# A nanobody on a helical leader peptide: the interface, residue by residue

## The target and its site

The target is a natural-product precursor from *Polyangium*, a member of the Nif11-like leader peptide family; the sequence shown may be only one domain of it. In precursors of this kind, the leader is the stretch that helps guide the enzymes that modify the peptide.

Target: MSKKSVEELIGRALTDVEFRKKLLAAPEATLTAEGYEAGPEVIEAIKSANPDEVNAMAQGLESQMAQRKAAS

The binder is a nanobody, a single antibody domain that reaches its target mainly through three loops, CDR1, CDR2 and CDR3.

Starting binder: QVQLQESGGGLVQAGGSLRLSCAVSGSTLFVGIDDWYRQAPGKQRELVASLFFNNGTIYADSVKGRFTITRDNAKNTVYLQMNSLKPEDTAVYYCHAVRLFLTGGFGLKDYWGQGTQVTVSS

This is the structural model for those sequences.
Amino acid sequence: MSKKSVEELIGRALTDVEFRKKLLAAPEATLTAEGYEAGPEVIEAIKSANPDEVNAMAQGLESQMAQRKAAS
Amino acid sequence: QVQLQESGGGLVQAGGSLRLSCAVSGSTLFVGIDDWYRQAPGKQRELVASLFFNNGTIYADSVKGRFTITRDNAKNTVYLQMNSLKPEDTAVYYCHAVRLFLTGGFGLKDYWGQGTQVTVSS
């Protein structure tokens, strides 16, 4: 089975709150169980992540997408 | 250092087509938002099209059905296909990118290209 990309991992973590919680709580186990490919740099970023910073980033990206939807 | 460079602008007759390219350099992750904006003389810059990391798209009403935003991840390039061009499409077109970064903390950063002129003659 081919592994899911880092871009897919990040996209899911930004949009799926329950997956994001699981990923931040147990990064390596979650990546393995869900079939994601991530290099050491990405894994270390996840392990050292502050959950509040990740949530703020996800909310910021959602806000910027909403701004584009409103501007159209 | 992430940099955006537009190309593909020029002079075209009404009814014609152009494809704009935005080459993105210096990024290892292609996650975020890609936009095209335009600014005509004496007007405010306006959003033309957006492409989200989840492949969702947004188009300004004035360009729907005529313009298409796409992305080629292998070339790290964003395109704007512009068909059925009208004189009111004359503007400087700017690519814009919002990118996620993971090293040195988590966050979002945005980048602008320098713009490319599109002139549509009647």

Residues are numbered sequentially along each chain, so the nanobody numbers follow no antibody scheme.

The site is almost entirely helical. Target residues V6, I10, V42, A45, M57, L61 and M65 give it a greasy surface, and R68 and K69 add positive charge at one edge. In the starting model, binder CDR1 laid L29 against V6 and V31 against E7 and I10, while D35 formed a salt bridge with R68. CDR2 placed F52 over M65, R68 and K69, and F53 over G11, T15, L61 and M65. From CDR3, F106 sat among A45, A49, V54 and M57, with L100, L102 and L108 on the same greasy surface.

Everything here is computed, not measured: the structures are models, and each binding outcome reflects how favorably a structure predictor rated that variant's interface. Each trial altered the best design so far, and its replacements were carried forward only if the variant was predicted to bind better.

## CDR3 and CDR2 against the target's later helix

Trial 1 was V98I, in CDR3. The V98I variant was predicted to bring no gain and no loss, so V98 stayed. Valine had rested on the target's Q64, and isoleucine did the same. The two side chains are both aliphatic and differ little in size, which probably explains why so little changed.

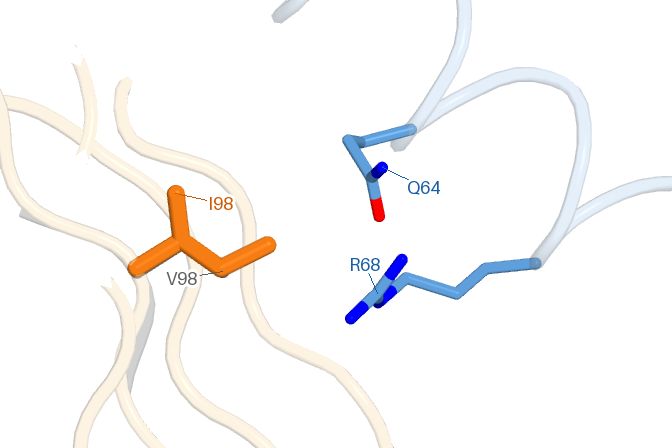
Close-up of V98I, with the binder's old side chain in gray, the new one in orange, and target residues Q64 and R68 in blue. Only one of the repeated predictions is pictured each time, with dashes for its possible hydrogen bonds; only those that persist from model to model count as bonds in the text.

Trial 2 combined I33D/F52L/F106L, one replacement in each CDR. As for I33D/F52L/F106L, the binder ended up with far worse predicted binding, and all three were dropped. I33 had contacted L61, Q64, M65 and R68 on the target, F52 had covered M65, R68 and K69, and F106 had filled the space around A45, A49, V54 and M57. The model of the variant gave no reliable placement for any of the new side chains. Three well-used positions changed together, so the blame cannot be divided among them.

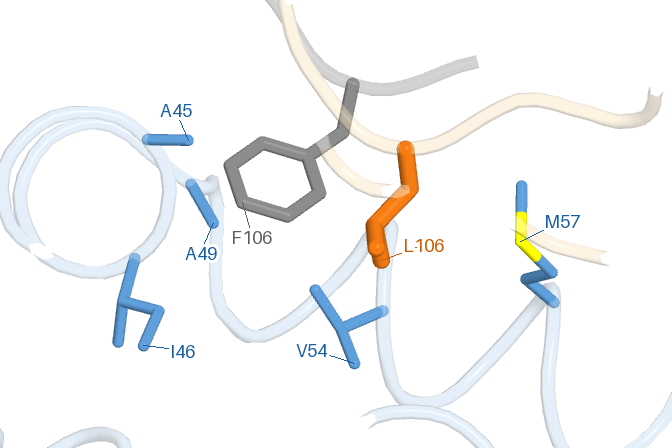
Close-up of F106L from trial 2, with target residues A45, I46, A49, V54 and M57.

Trial 3 was F52Y, in CDR2. In terms of binding, F52Y was predicted to be a step backward from the best design so far, and F52 was kept. Tyrosine held on to M65 but gave up R68 and K69. Nearby, I58 gained M65, while I33 lost Q64 and F53 lost both L61 and M65. The rings are alike, so the tyrosine's added polar hydroxyl may be what this mostly greasy contact tolerated poorly.

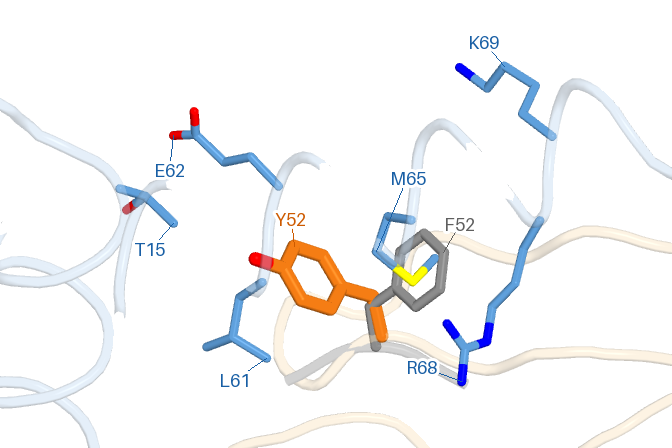
Close-up of F52Y, with target residues T15, L61, E62, M65, R68 and K69.

Trial 4 was S50D, also in CDR2. The S50D variant was a drop, with predicted binding far worse, and S50 remained. The serine had only grazed the target's R68, and the aspartate had no dependable position in the model. An acid near an arginine sounds attractive, but D35 already paired with R68. A second negative charge close by may have disturbed that arrangement, though without a trustworthy pose this is only a guess.

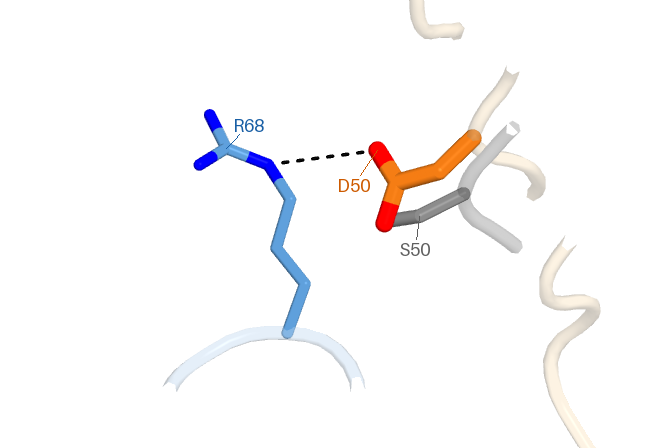
Close-up of S50D, with target residue R68.

## CDR1 and its neighbors near V6, I10 and L14

Trial 5 combined G32L/F53Q/G107R, again touching all three CDRs. As for G32L/F53Q/G107R, the binder ended up with better predicted binding, so all three were carried forward. G32 had made no lasting contact; L32 reached L14 and L61 on the target. F53 had covered G11, T15, L61 and M65; Q53 gave up that packing, and its side chain instead hydrogen-bonded to the backbone of E7. At 107, glycine and arginine alike did no more than skim M57. Elsewhere, F30 gained V6 and I10, V31 lost E7 and I10, and I33 lost Q64. Leucine's new greasy contacts may have helped, but no trial separated the three replacements, so they share the credit.

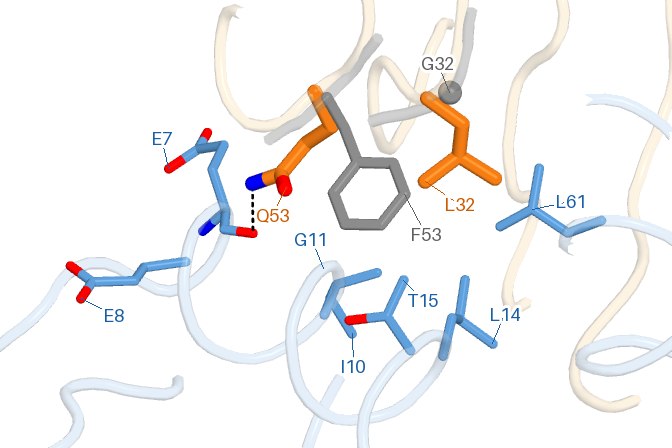
Close-up of G32L and F53Q from trial 5, with target residues E7, E8, I10, G11, L14, T15 and L61.

Trial 6 combined F30V/D35W/S50W. In terms of binding, F30V/D35W/S50W was predicted to be a large step backward from the best design so far, and none of it was kept. Before the change, F30 packed against V6, E7 and I10, D35 held its salt bridge to R68, and S50 lay at the margin of R68. None of the replacements could be placed with confidence. Tryptophan cannot carry the negative charge that paired with R68, a plausible contribution to the loss, but the trial does not say how much each replacement mattered.

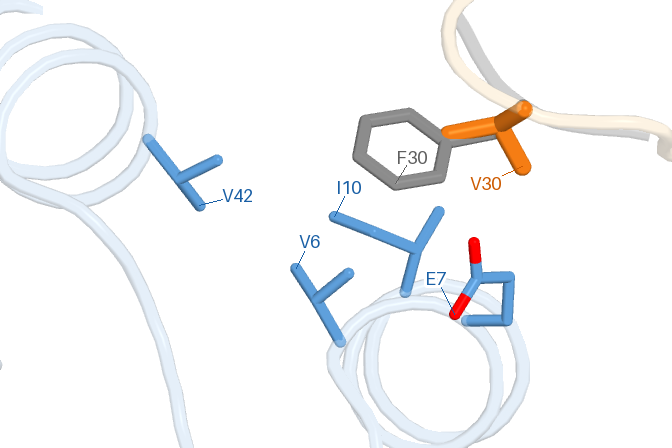
Close-up of F30V from trial 6, the variant laid onto the earlier design's pose, with target residues V6, E7, I10 and V42.

Trial 7 was F106E, in CDR3. The F106E variant was a drop, with worse predicted binding, and F106 stayed. In the design then current, the phenylalanine touched I10, A45, I46, A49, V54 and M57; the glutamate kept none of them. S50 gained contact with R68, and F52 lost K69. A charged side chain has little to offer such a greasy pocket, which likely explains the empty space left behind.

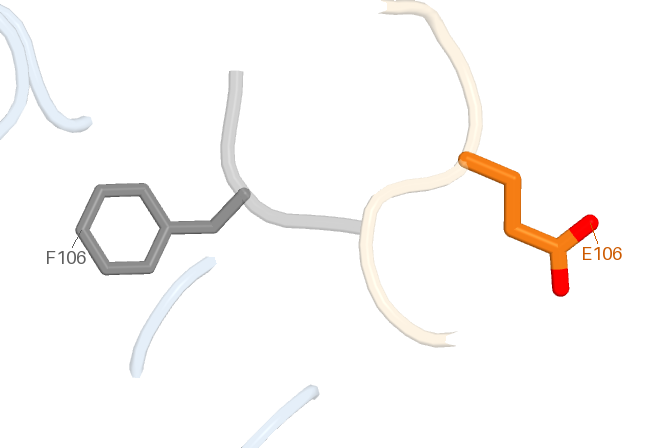
Close-up of F106E, the old binder laid onto the new pose, with no target residue close enough to be drawn.

Trial 8 combined I33V/L102F/F106L. As for I33V/L102F/F106L, the binder ended up with far worse predicted binding, and the replacements were discarded. V33 kept R68 but lost L61. F102 gained I10 and kept V42 but lost A45. L106 only brushed A45, V54 and M57, where phenylalanine had packed firmly, and F52 lost K69. Smaller side chains at 33 and 106 may have left the surface less well filled, but the separate effects remain unknown.

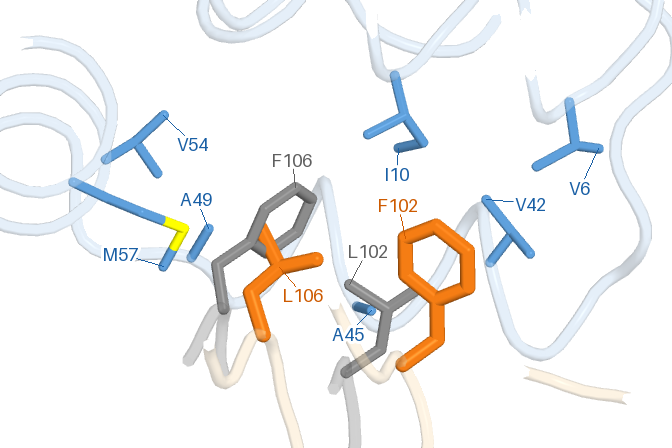
Close-up of L102F and F106L from trial 8, with target residues V6, I10, V42, A45, A49, V54 and M57.

Trial 9 was L32F, at the CDR1 position that had become leucine. In terms of binding, L32F was predicted to be a step backward from the best design so far, and L32 was retained. Phenylalanine kept L14 and L61 and added I10, so the contacts alone do not explain the loss. They do show that reaching one more greasy residue is no guarantee of a better interface.

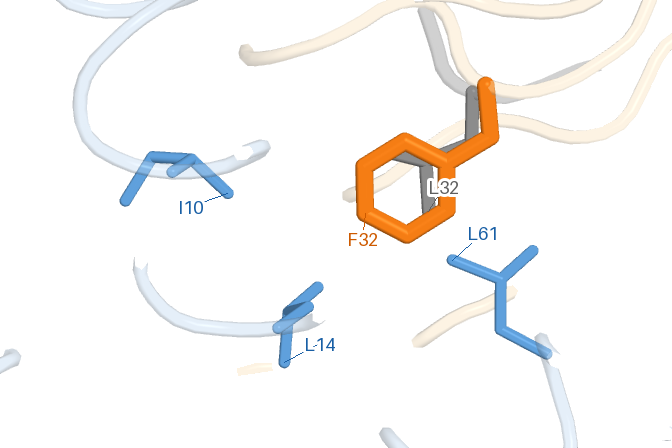
Close-up of L32F, with target residues I10, L14 and L61.

Trial 10 was F30V, this time alone. The F30V variant was a keeper, with better predicted binding, and V30 was carried forward. Valine kept E7 and I10 but lost V6, which L29 took up instead. L102 gained E41, while F52 lost K69 and F106 lost A49 and V54. The smaller side chain may have made room for L29 to settle on V6. The result also suggests that F30V was not what sank the combination with D35W and S50W.

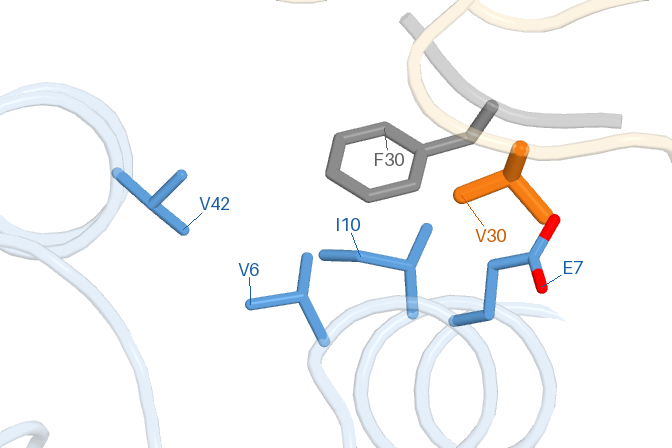
Close-up of F30V from trial 10, with target residues V6, E7, I10 and V42.

## The CDR1 edge, F106 and I58

Trial 11 was T28L, at the start of CDR1. As for T28L, the binder ended up with far worse predicted binding, and T28 was kept. Neither side chain made a lasting contact with the target, so the effect must have been indirect. L29 lost V6, Q53 lost its hydrogen bond to E7 and packed on G11 instead, and L102 lost E41. Added greasy bulk at 28 may have shifted the loop, but the contacts do not settle it.

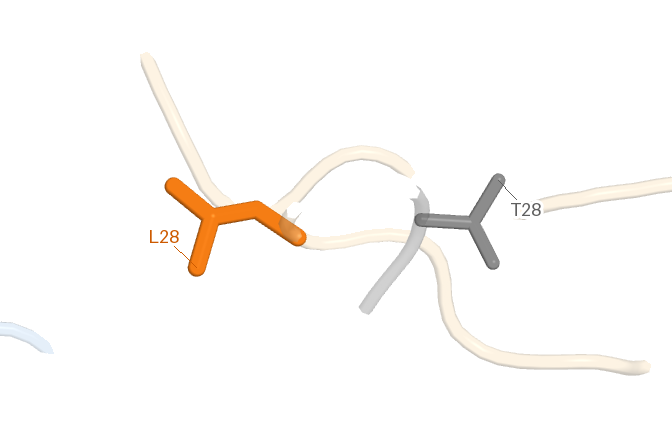
Close-up of T28L, with no target residue close enough to be drawn.

Trial 12 was F106I. In terms of binding, F106I was predicted to be a large step backward from the best design so far, and F106 survived again. Phenylalanine had reached I10, A45, I46 and M57; isoleucine kept only M57. L29 lost V6, and L102 lost E41 and V42. Isoleucine is greasy, so polarity is not the problem here. The likelier reason is that it lacks the reach of the aromatic ring.

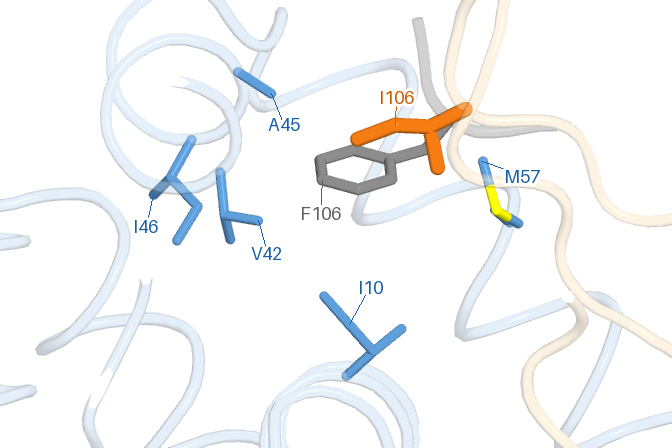
Close-up of F106I, with target residues I10, V42, A45, I46 and M57.

Trial 13 was I58V, in CDR2. The I58V variant was predicted to bring no gain and no loss, and I58 stayed. Valine kept K69 and S72 and added R68, while F52 regained K69. Both side chains are compact and aliphatic, so this edge of the site probably accepts either.

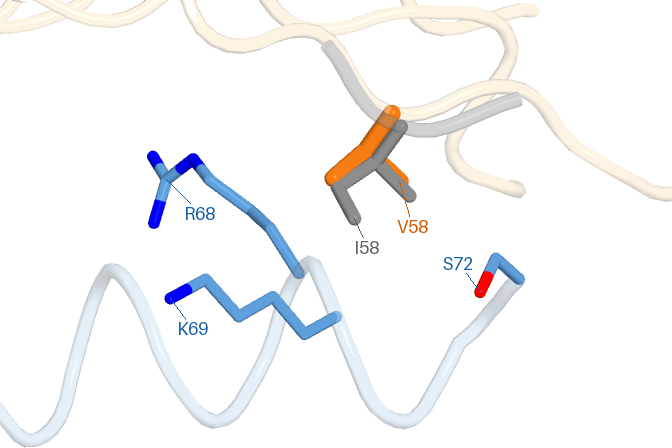
Close-up of I58V from trial 13, with target residues R68, K69 and S72.

Trial 14 was L29I, in CDR1. As for L29I, the binder ended up with far worse predicted binding, and L29 was kept. Leucine had packed on V6; isoleucine made no stable contact. V30 lost E7, and L102 lost E41 and A45. The two side chains are equally greasy and equal in size, so the difference probably lies in their shape.

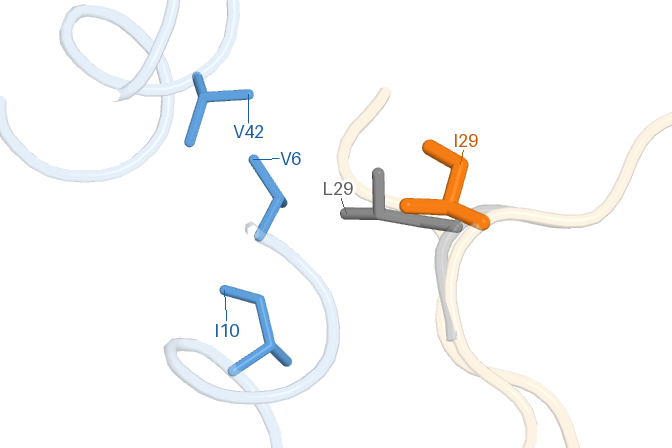
Close-up of L29I, with target residues V6, I10 and V42.

## CDR3 beside M57 and L61, with CDR1 and CDR2 in support

Trial 15 combined T28L/V31I/I58V. In terms of binding, T28L/V31I/I58V was predicted to be a large step backward from the best design so far, and nothing was carried forward. L28 again found no steady partner. V31 had only grazed E7, and I31 lost even that. V58 gained R68 and kept K69 but lost S72. L29 came away from V6, and L102 from E41 and A45. T28L alone had been just as damaging in kind and I58V alone neutral, so T28L is the likelier culprit; V31I remains untested by itself.

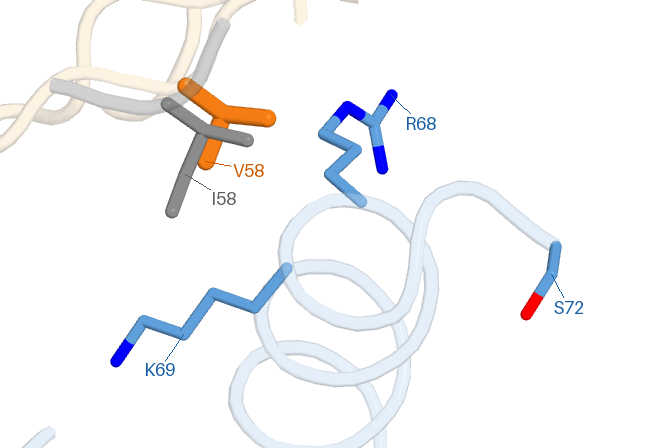
Close-up of I58V from trial 15, with target residues R68, K69 and S72.

Trial 16 was L108Y, in CDR3. The L108Y variant was a drop, with worse predicted binding, and L108 stayed. Tyrosine kept M57 and added a hydrogen bond to the target's Q64, while Q53 gained G11. On contacts alone this looks like a gain, so they do not explain the result.

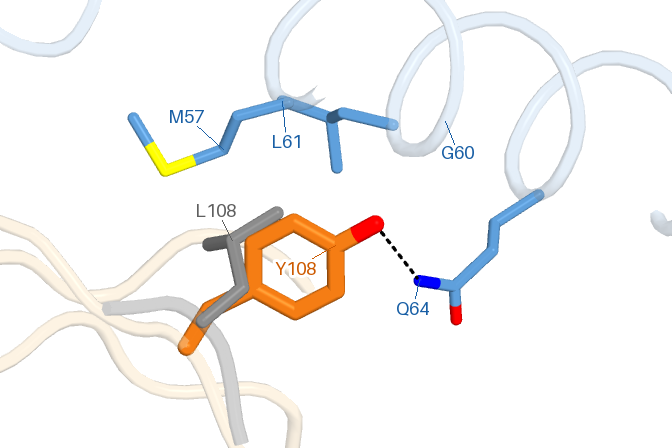
Close-up of L108Y, with target residues M57, G60, L61 and Q64.

Trial 17 combined I58V/F106I/L108M. As for I58V/F106I/L108M, the binder ended up with worse predicted binding, and the set was dropped. V58 gained R68 but lost S72, I106 again kept only M57, and M108 kept M57 and added L61. F52 gained K69 and Q53 gained G11, but L29 lost V6 and L102 lost E41. Since F106I was harmful alone and I58V neutral, the shortfall at 106 is the likeliest cause. L108M was never tried by itself.

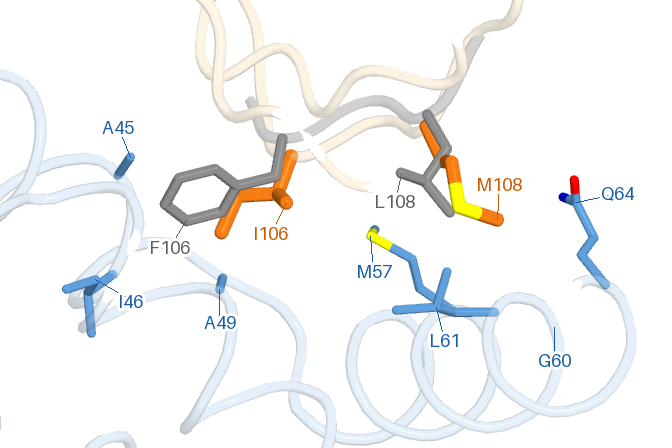
Close-up of F106I and L108M from trial 17, with target residues A45, I46, A49, M57, G60, L61 and Q64.

Trial 18 combined I33H/S50T/L102F. In terms of binding, I33H/S50T/L102F was predicted to be a large step backward from the best design so far, and the earlier residues stayed. I33 had packed on L61 and R68, S50 had lightly touched R68, and L102 had contacted E41, V42 and A45. The model gave no dependable position for any replacement, so the cause cannot be assigned.

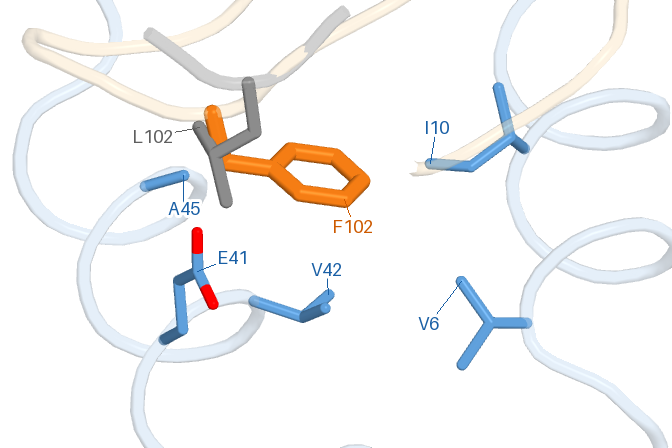
Close-up of L102F from trial 18, with target residues V6, I10, E41, V42 and A45.

## The best design

The overall best was the design reached with F30V in trial 10. It differs from the starting binder by F30V/G32L/F53Q/G107R and was predicted to bind far better.

Final binder: QVQLQESGGGLVQAGGSLRLSCAVSGSTLVVLIDDWYRQAPGKQRELVASLFQNNGTIYADSVKGRFTITRDNAKNTVYLQMNSLKPEDTAVYYCHAVRLFLTGGFRLKDYWGQGTQVTVSS

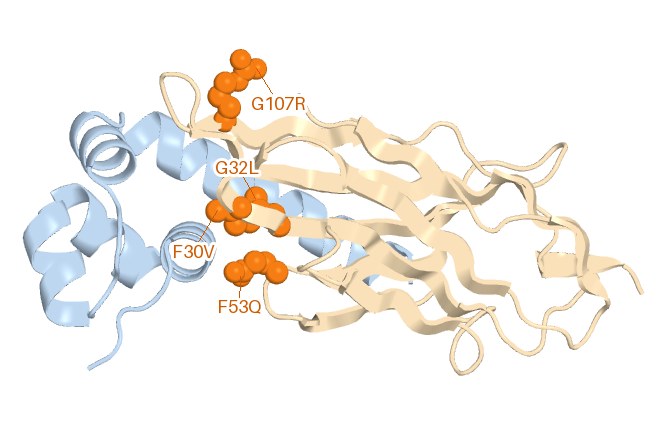
The whole final complex, target in pale blue and binder in pale orange, with the side chains that differ from the start shown as orange spheres.

## What this target wants from a binder

The predictions favor a greasy binder surface that follows the helices closely, with a negative charge at the R68 edge. Position 106 is the clearest case. Phenylalanine spans I10, A45, I46 and M57, and glutamate and isoleucine each did worse there alone; leucine appeared only in losing combinations. A large aromatic side chain is the safest choice.

In CDR1, leucine at 29 suits V6, and even isoleucine was a poor substitute. Valine at 30 was favored over phenylalanine, and leucine at 32 over phenylalanine, so more bulk is not automatically better. Threonine at 28 is best left alone although it makes no lasting contact, because leucine there went with lost contacts elsewhere. Isoleucine at 33 is worth keeping, though its replacements were tried only in combinations.

At the charged edge, D35 pairs with R68. Keeping that acid is sensible, though its loss was tested only alongside other changes. Adding another acid at 50 was predicted to be harmful. F52 is preferable to tyrosine, while 58 accepts isoleucine or valine, and 98 likewise.

L108 was favored over tyrosine, despite tyrosine's extra hydrogen bond. L102 contacts E41, V42 and A45, but phenylalanine there was tried only within losing sets, so the case for leucine is suggestive. Q53, L32 and R107 arrived together, and their separate worth is unresolved.

The broader lesson is to match shape as well as greasiness, to avoid placing charge in the pocket around F106, and not to judge a replacement by its new contacts alone.